# Side-chain replacements in a minibinder against a sugar permease

The target is a sugar permease from Enterococcaceae.

Target sequence: MLNIFKKKEVKIVAPTTGIFKELAELSDPVFSKGMMGQGFAIRPIKGEVVSPINGIVTNIFPTKHAISLKSASGLELLIHVGMDTVELNGQGFDVQVKENQKVKSGDNLMFVNLQVLEERDKPNDVIVVFPEYQGKISIPELKSVEQGQKLFDLV

Starting binder sequence: MSEEEREILLLAVRRALMMFEILLTKKIYPRILEIYEESKDKTIDEALREIWDYMSENVPGFNISFEEFKKKVLKE

In silico complex, binder last:
Amino acid sequence: MLNIFKKKEVKIVAPTTGIFKELAELSDPVFSKGMMGQGFAIRPIKGEVVSPINGIVTNIFPTKHAISLKSASGLELLIHVGMDTVELNGQGFDVQVKENQKVKSGDNLMFVNLQVLEERDKPNDVIVVFPEYQGKISIPELKSVEQGQKLFDLV
Amino acid sequence: MSEEEREILLLAVRRALMMFEILLTKKIYPRILEIYEESKDKTIDEALREIWDYMSENVPGFNISFEEFKKKVLKE
């Protein structure tokens, strides 16, 4: 009975292993100035990217560098790998899911060839933004994170 | 424009940027962000028309009407 009165929360887990970064630390102002919404980034140490939520894959960009997800409660997010990586035209991205596929947090979404991004001088930060979210997101101070590690909840 | 209207416009800009993200590059999205920043003395309709005009001229394959564009980015 008490659980009926709780706001539904969506647990957000780290989509990759690496160094946590605030969006303000990113070099691309479209992210660092909040133009795509609130969120976070992780500088990955390896190229696996997993789902940060339980939900459905709503869009896989044709250039494979970005994937949109939606939770059962309607929370939408965008995972954007790197900056200016649309220019790679799919090189370096090996997507493991399909649009409309159900995923659980921690399920693999793609493998990213970090060497390709480095050779093409593309920043490789894995960026998660919540473009439609209207509340304030408060994220604890984080440093190193492991994929699947719980980071915070959203309501 | 009011603070509430500024938030509505910002969300519409995000939707516009996401709508054609594969076609948007650092050559294209900075002008859209400038239109947003310069729109404080404009209506939402006026700002969206400027964005639509710019996308129509600069984004290959972008060929929807202003009313259809407005409906999509405002989720109407």
């Amino acid at each position: 009975m008490l659980n009926i009165f709780k706001k539904k929360e969506v647990k957000i887990v780290a989509p990759t292993t690496g160094i946590f970064k605030e969006l303000a630390e990113l070099s691309d102002p479209v992210f660092s100035k909040g133009m795509m919404g609130q969120g976070f980034a992780i500088r990955p140490i390896k190229g696996e990217v997993v789902s940060p939520i339980n939900g459905i894959v709503t869009n896989i960009f044709p250039t494979k560098h970005a994937i949109s997800l939606k939770s059962a409660s309607g929370l939408e997010l965008l995972i954007h790998v790197g900056m200016d990586t649309v220019e790679l035209n799919g090189q370096g991205f090996d997507v493991q899911v399909k649009e409309n596929q159900k995923v659980k947090s921690g399920d693999n979404l793609m493998f990213v060839n970090l060497q390709v991004l480095e050779e093409r001088d593309k920043p490789n930060d894995v960026i998660v933004v919540f473009p439609e979210y209207q509340g304030k997101i408060s994220i604890p101070e984080l440093k190193s994170v492991e994929q699947g590690q719980k980071l915070f909840d959203l309501v | 424009m009011s603070e509430e209207e500024r938030e509505i416009l910002l969300l519409a800009v995000r939707r516009a940027l996401m709508m054609f993200e594969i076609l948007l590059t650092k050559k294209i999205y900075p002008r859209i962000l400038e239109i947003y920043e310069e729109s404080k003395d404009k209506t939402i309709d006026e700002a969206l028309r400027e964005i639509w005009d710019y996308m129509s001229e600069n984004v290959p394959g972008f060929n929807i009407s202003f009313e259809e564009f407005k409906k999509k980015v405002l989720k109407e």

All structures here are computed models of binder and target, and all binding outcomes are predictions rather than measurements.

## Candidate 1: M18I and I22Y

The M18I/I22Y variant shows greatly reduced predicted binding compared with the starting binder, which serves as the parent sequence. Both positions lie in the binder's first helix. In the parent, M18 rests against target M36 and P131, a nonpolar pairing that suits methionine, while I22 only grazes target T63 and V86.

The variant cannot be placed reliably on the target, so its new contacts are unknown. This comparison alone cannot assign the loss to either replacement, and the pair is dropped.

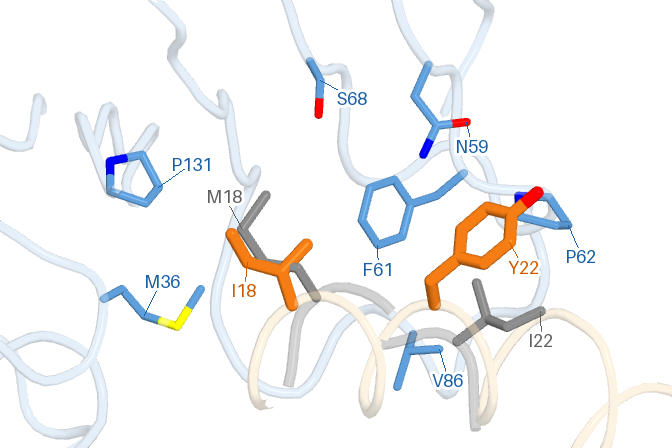
M18I and I22Y with target residues including M36, F61, P62 and P131; old side chains are gray, new ones orange and target residues blue. The close-ups each come from a single predicted structure, whose polar contacts are dashed; the text counts only contacts that most of the models share.

## Candidate 2: I22Y

In this binder, I22Y alone sharply reduces predicted binding. An isoleucine at the fringe of the interface becomes a larger, aromatic residue, and the model no longer settles on a bound arrangement. I22Y could therefore account for the previous loss, although the light contacts of I22 do not explain why tyrosine costs so much in this particular sequence. The parent is retained.

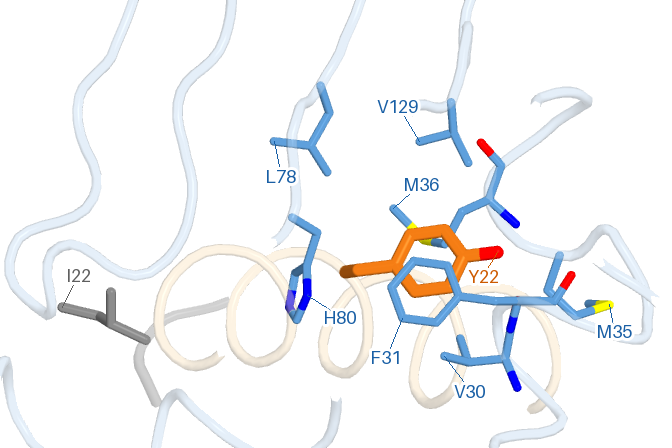
The I22Y variant laid onto the parent's pose, with target residues including V30, F31, M36 and H80.

## Candidate 3: E21Y and Y29R

Relative to the parent sequence, E21Y with Y29R is predicted to bind worse. Binder E21, in the first helix, lies against target F61. Binder Y29, in the second, hydrogen-bonds to target D28 and covers target V30.

Tyrosine can serve a polar and a nonpolar neighbor at once through its hydroxyl and ring, a combination that arginine may reproduce poorly. However, the variant has no dependable pose, and E21Y could equally be responsible. Neither replacement is kept.

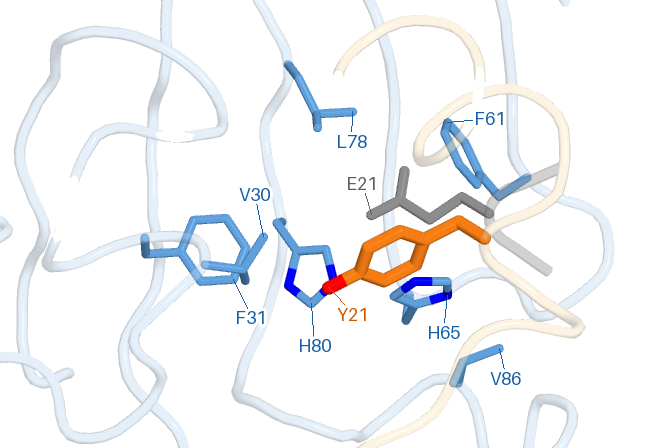
E21Y with target residues including F61, H65, L78 and H80.

## Candidate 4: E37L

The E37L variant underperforms the parent sequence in predicted binding. Binder E37 sits in the second helix and only brushes target M35. Leucine would seem a reasonable partner for methionine, yet the variant's placement is uncertain. The contacts do not explain the loss, though an exposed helical position may favor a charged side chain. E37 stays.

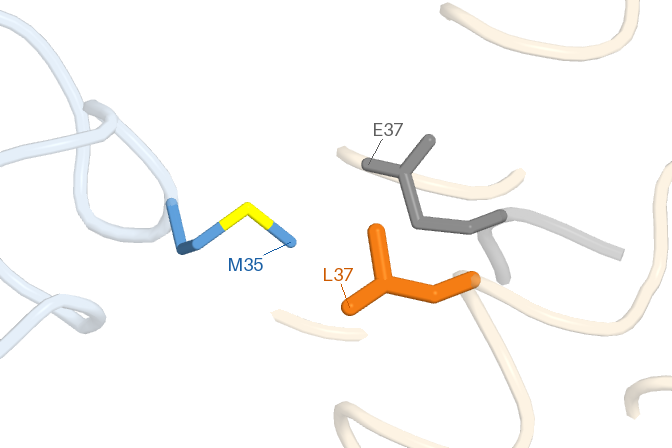
E37L with target M35.

## Candidate 5: I22V

Next to the parent sequence, the I22V variant is predicted to bind about equally well. Valine is one carbon smaller, and it gives up the faint contact with target T63 and V86 without finding a lasting partner. Elsewhere, binder M18 gains contact with target L78. The reach of I22 toward the target apparently contributes little, and the parent is unchanged.

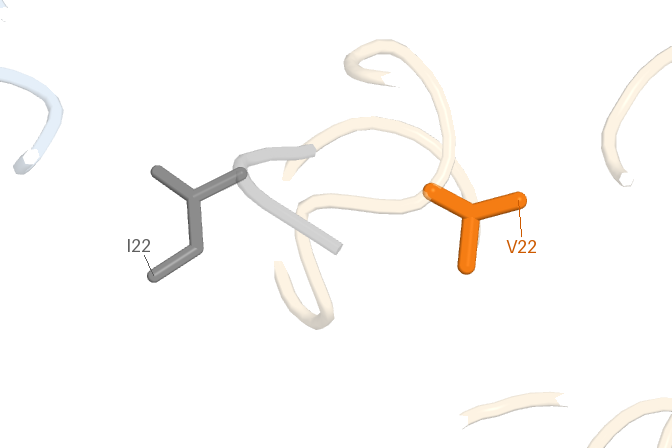
I22V, with the parent laid onto the variant's pose and no target residue near enough to draw.

## Candidate 6: R14Y and K26D

With R14Y and K26D in place, the binder is expected to hold the target far more loosely. In the parent, R14 extends from the first helix to hydrogen-bond with the backbone of target G34, M35 and P131, while lying against M35, M36, G37 and P131. Binder K26, in the second helix, forms a salt bridge with target D84.

No reliable complex emerges, but chemistry suggests a cost at each site. Tyrosine cannot reproduce arginine's spread of hydrogen-bond donors, and aspartate would face target D84 with a like charge. Both are discarded.

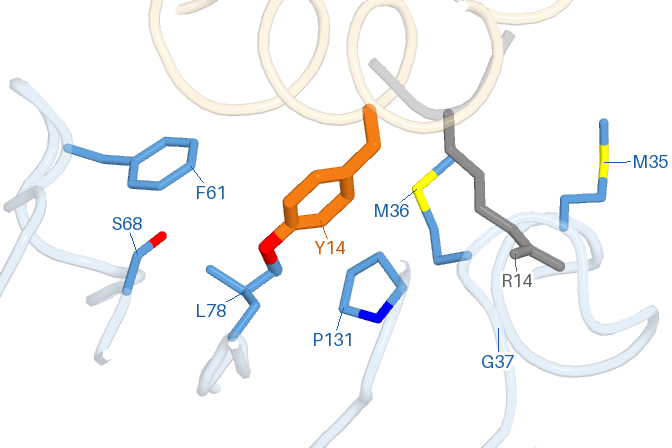
R14Y with target residues including M35, M36, G37 and P131.

## Candidate 7: R14Y and M18K

The R14Y/M18K variant shows greatly reduced binding in the prediction and has no well-defined pose. Binder R14 and M18 lie one helical turn apart and share target M36 and P131. Besides removing the arginine, this pair would bring a charged lysine to a nonpolar surface, where shedding water is costly.

Both candidates containing R14Y fare badly, which suggests that R14 matters, although neither isolates it. The parent stands.

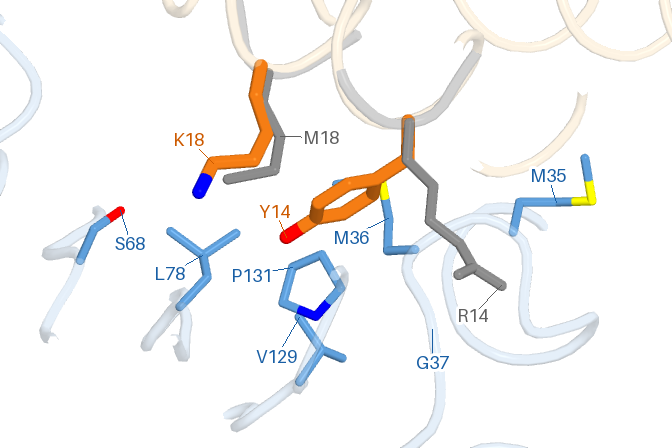
The R14Y/M18K variant laid onto the parent's pose, with target residues including M35, M36, L78 and P131.

## Candidate 8: I22Y and K26Q

In this binder, I22Y with K26Q strongly reduces computed binding and leaves the bound arrangement unresolved. Neutral glutamine cannot preserve the salt bridge from binder K26 to target D84. Since I22Y already causes a large loss in this parent, though, the result says little about position 26. Neither replacement goes forward.

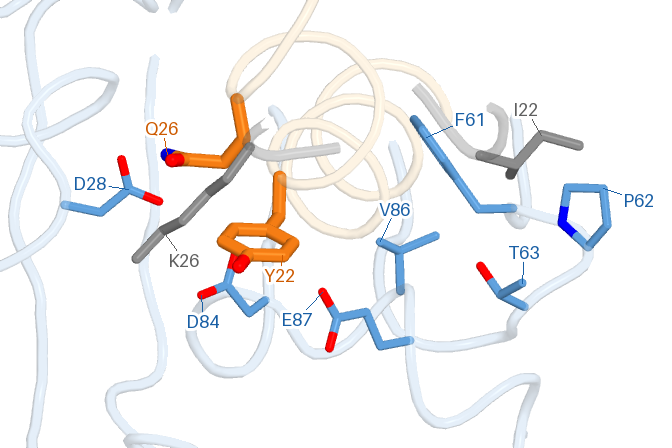
The I22Y/K26Q variant laid onto the parent's pose, with target residues including P62, T63, D84 and V86.

## Candidate 9: M18I and P30V

Relative to the parent sequence, M18I with P30V is predicted to bind better. Binder I18 meets target M36 and P131 just as methionine does. Position 30, in the binder's second helix, has no persistent target contact as either proline or valine, and binder K26 loses its packing against target D84.

These contacts do not explain the gain. Proline lacks the backbone NH used in helical hydrogen bonding, so valine may let the helix form more regularly. The less flexible isoleucine might also help, and the two effects cannot be separated. Both replacements enter the parent sequence.

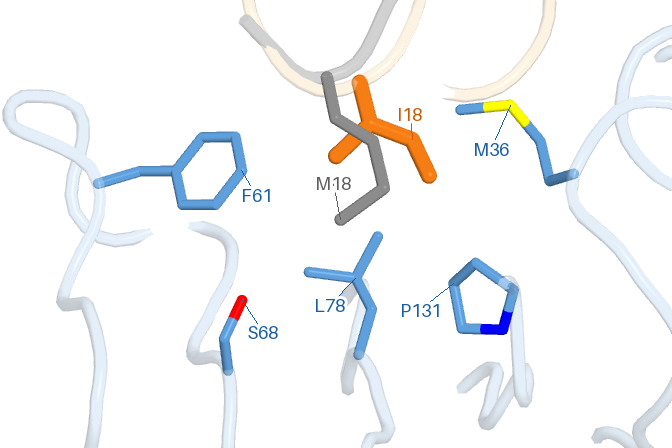
M18I with target M36, F61, S68, L78 and P131.

## Candidate 10: I22Y

The I22Y variant's predicted binding roughly parallels that of the new parent sequence. Binder I22 now sits against target P62, and tyrosine keeps that contact. A ring is a suitable partner for proline, but it brings no clear advantage here and is not adopted.

Compare candidate 1, which differs from this variant only in having proline at position 30. Tolerance of Y22 seems to depend on a residue elsewhere in the binder, perhaps through the way the helices are arranged.

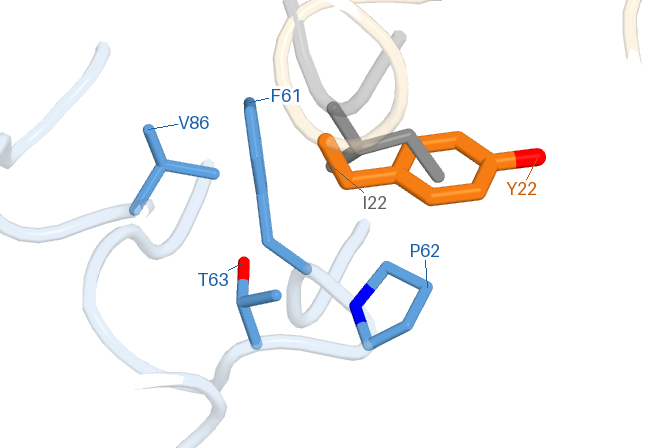
I22Y with target F61, P62, T63 and V86.

## Candidate 11: L11N and E21H

Next to the parent sequence, the L11N/E21H variant is predicted to bind far worse. In the parent's first helix, L11 leans on target E132, while E21 touches target F61 and hydrogen-bonds to target H65 and H80.

Asparagine is more polar than leucine and less suited to a helix, and a histidine ring may fit awkwardly beside the target's own rings. Without a trustworthy pose, either explanation remains possible. The pair is set aside.

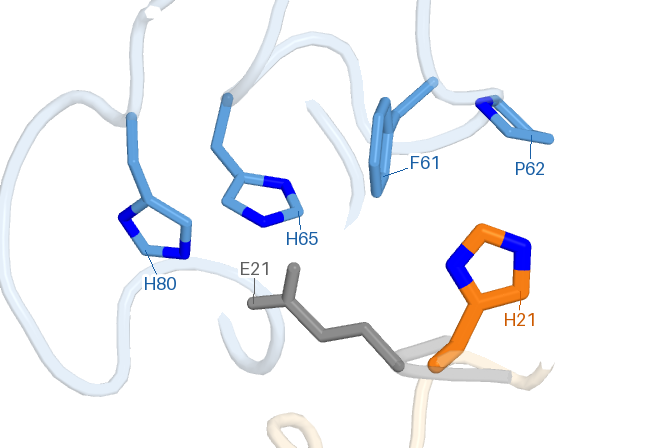
E21H, with the variant laid onto the parent's pose beside target F61, P62, H65 and H80.

## Candidate 12: R15K and K75N

Once R15K and K75N are introduced, the binder is expected to bind much more loosely, and its position on the target becomes uncertain. In the parent, first-helix R15 forms a salt bridge with target E132, and K75, in the binder's terminal loop, forms one with target E76.

Lysine keeps the charge at position 15 but has less reach and fewer hydrogen-bond donors, while asparagine removes the charge at 75. Weaker pairing with either glutamate could explain the loss. R15 and K75 remain.

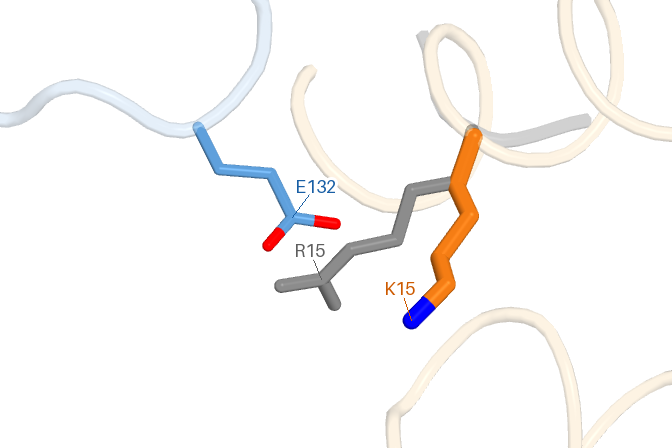
R15K with target E132.

## Candidate 13: L17R

The L17R variant shows severely reduced predicted binding. Binder L17, in the first helix, nestles against target M36, whereas the arginine variant cannot be positioned with confidence. This single replacement ties the loss to one site. A long, charged side chain probably suits the methionine surface much less well than a compact hydrocarbon does, and L17 is kept.

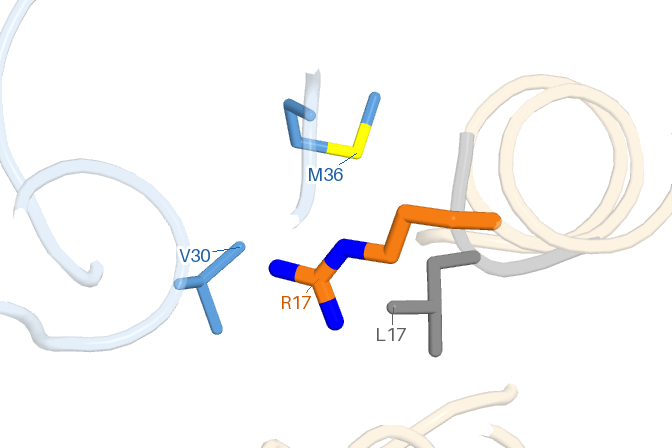
L17R with target V30 and M36.

## Candidate 14: L10K and I22Y

In this binder, L10K with I22Y greatly boosts predicted binding. In the first helix, L10 scarcely reaches target M35, but K10 lies against it. Binder Y22 keeps the contact with target P62. Elsewhere, binder V13, K26 and Y29 gain packing against target M35, D84 and D28, respectively, while the bridge from binder K75 to target E76 disappears.

Because I22Y alone is about neutral in this parent, the gain points to L10K, by itself or in cooperation with Y22. Lysine's hydrocarbon stem may cover the methionine while its charged tip stays in water. Both replacements join the parent sequence.

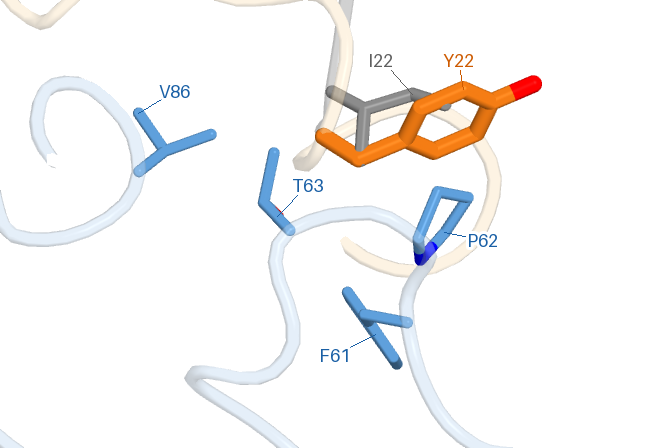
I22Y beside target F61, P62, T63 and V86.

## Candidate 15: E21I

Relative to the parent sequence, E21I is predicted to bind better. Binder E21 hydrogen-bonds to target H65 and H80, and isoleucine trades those bonds for packing against target F61 and H80. Binder Y22 gains contact with target F61 and T63, and binder K26 gains a backbone hydrogen bond with target D84, although binder K75 loses a salt bridge with target E132.

Hydrogen bonds do not always repay the cost of taking a carboxylate out of water. A compact nonpolar residue may avoid that cost and let its neighbors settle closer. E21I is carried forward.

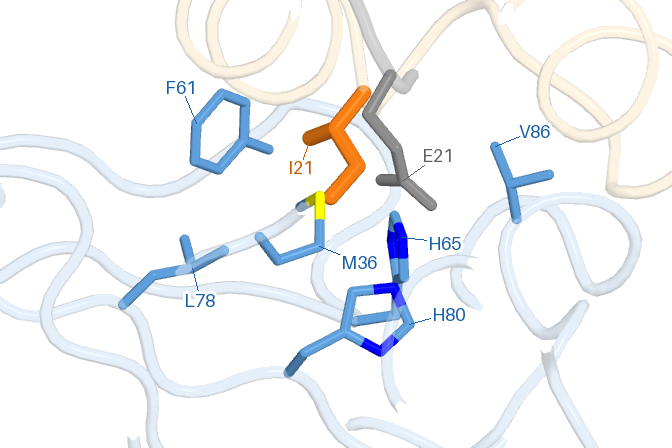
E21I with target residues including F61, H65, L78 and H80.

## Candidate 16: V13M and L24W

The V13M/L24W variant's computed binding falls far below that of the parent sequence. First-helix M13 meets target M35 as valine does, and W24, in a binder loop, only skims target V86, like the leucine it replaces.

The differences appear elsewhere. Binder K26 loses its backbone hydrogen bond with target D84, binder L33 leaves target P29, and binder E37 loses a salt bridge with target K33, while binder K75 regains target E132. Added bulk at either site may displace the second helix. Neither replacement is kept.

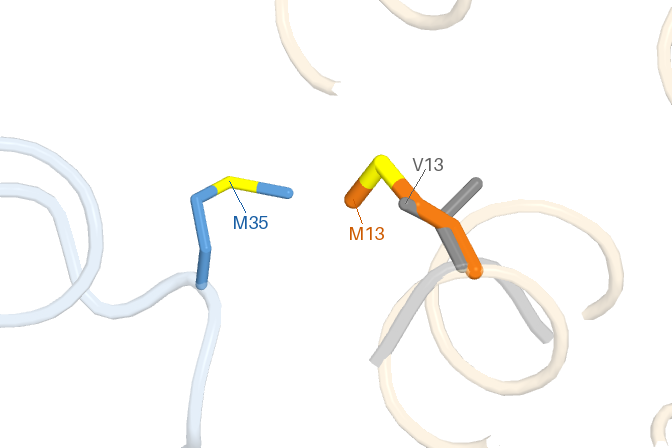
V13M with target M35.

## Candidate 17: L33I

Next to the parent sequence, the L33I variant is predicted to bind about equally well. In the binder's second helix, leucine touches target P29 and M35, whereas isoleucine touches target V30 and M35. The two isomers appear to exchange one nonpolar contact for another of similar value. L33 stays.

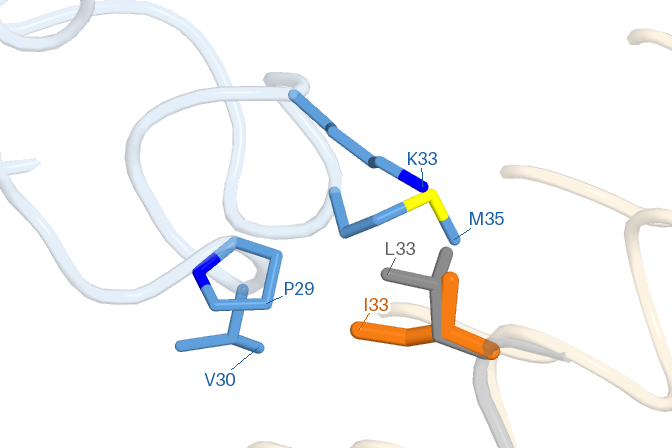
L33I with target P29, V30, K33 and M35.

## The resulting binder: L10K, M18I, E21I, I22Y and P30V

The best design overall is candidate 15. It is predicted to bind far better than the starting binder, and its interface is modeled with confidence.

Final binder sequence: MSEEEREILKLAVRRALIMFIYLLTKKIYVRILEIYEESKDKTIDEALREIWDYMSENVPGFNISFEEFKKKVLKE

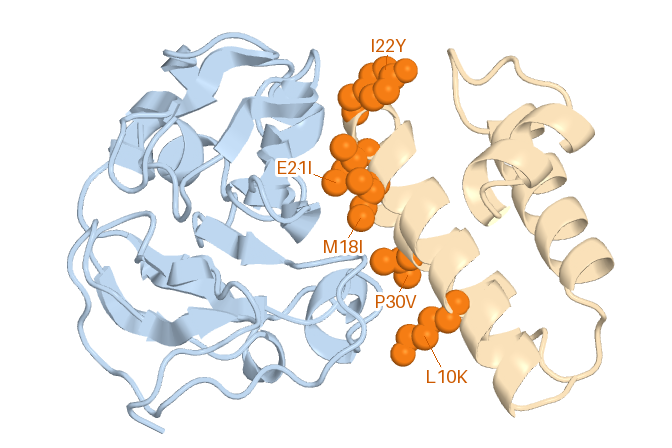
The whole final complex, with the target pale blue, the binder pale orange and the side chains that differ from the start as orange spheres.

## What this target wants from a binder

The predictions favor nonpolar coverage of target M35 and M36. Binder K10, V13, L33 and Y36 gather around M35, while L17 and I18 meet M36. Lysine is favored over leucine at binder position 10, at least alongside Y22, and either leucine or isoleucine serves at 33. Beside target F61 and H80, binder position 21 does better with isoleucine than with glutamate. Neighboring Y22 covers target F61, P62 and T63, but is tolerated only in variants where valine has replaced binder P30.

The favored design surrounds this surface with polar contacts. Binder R14 hydrogen-bonds to the target backbone at G34, M35 and P131, and binder R15 and E37 pair with target E132 and K33, respectively. Binder K26 engages target D84, and binder Y29 hydrogen-bonds to target D28. Most of these positions are changed only in pairs, so their individual importance is inferred.

The predictions disfavor arginine at binder position 17, leucine at 37, and the combined enlargement of 13 and 24. They also argue, less directly, against disturbing R14 or R15, or placing a charge at 18. Overall, they favor compact nonpolar side chains at 17, 18 and 21, with the surrounding polar contacts preserved.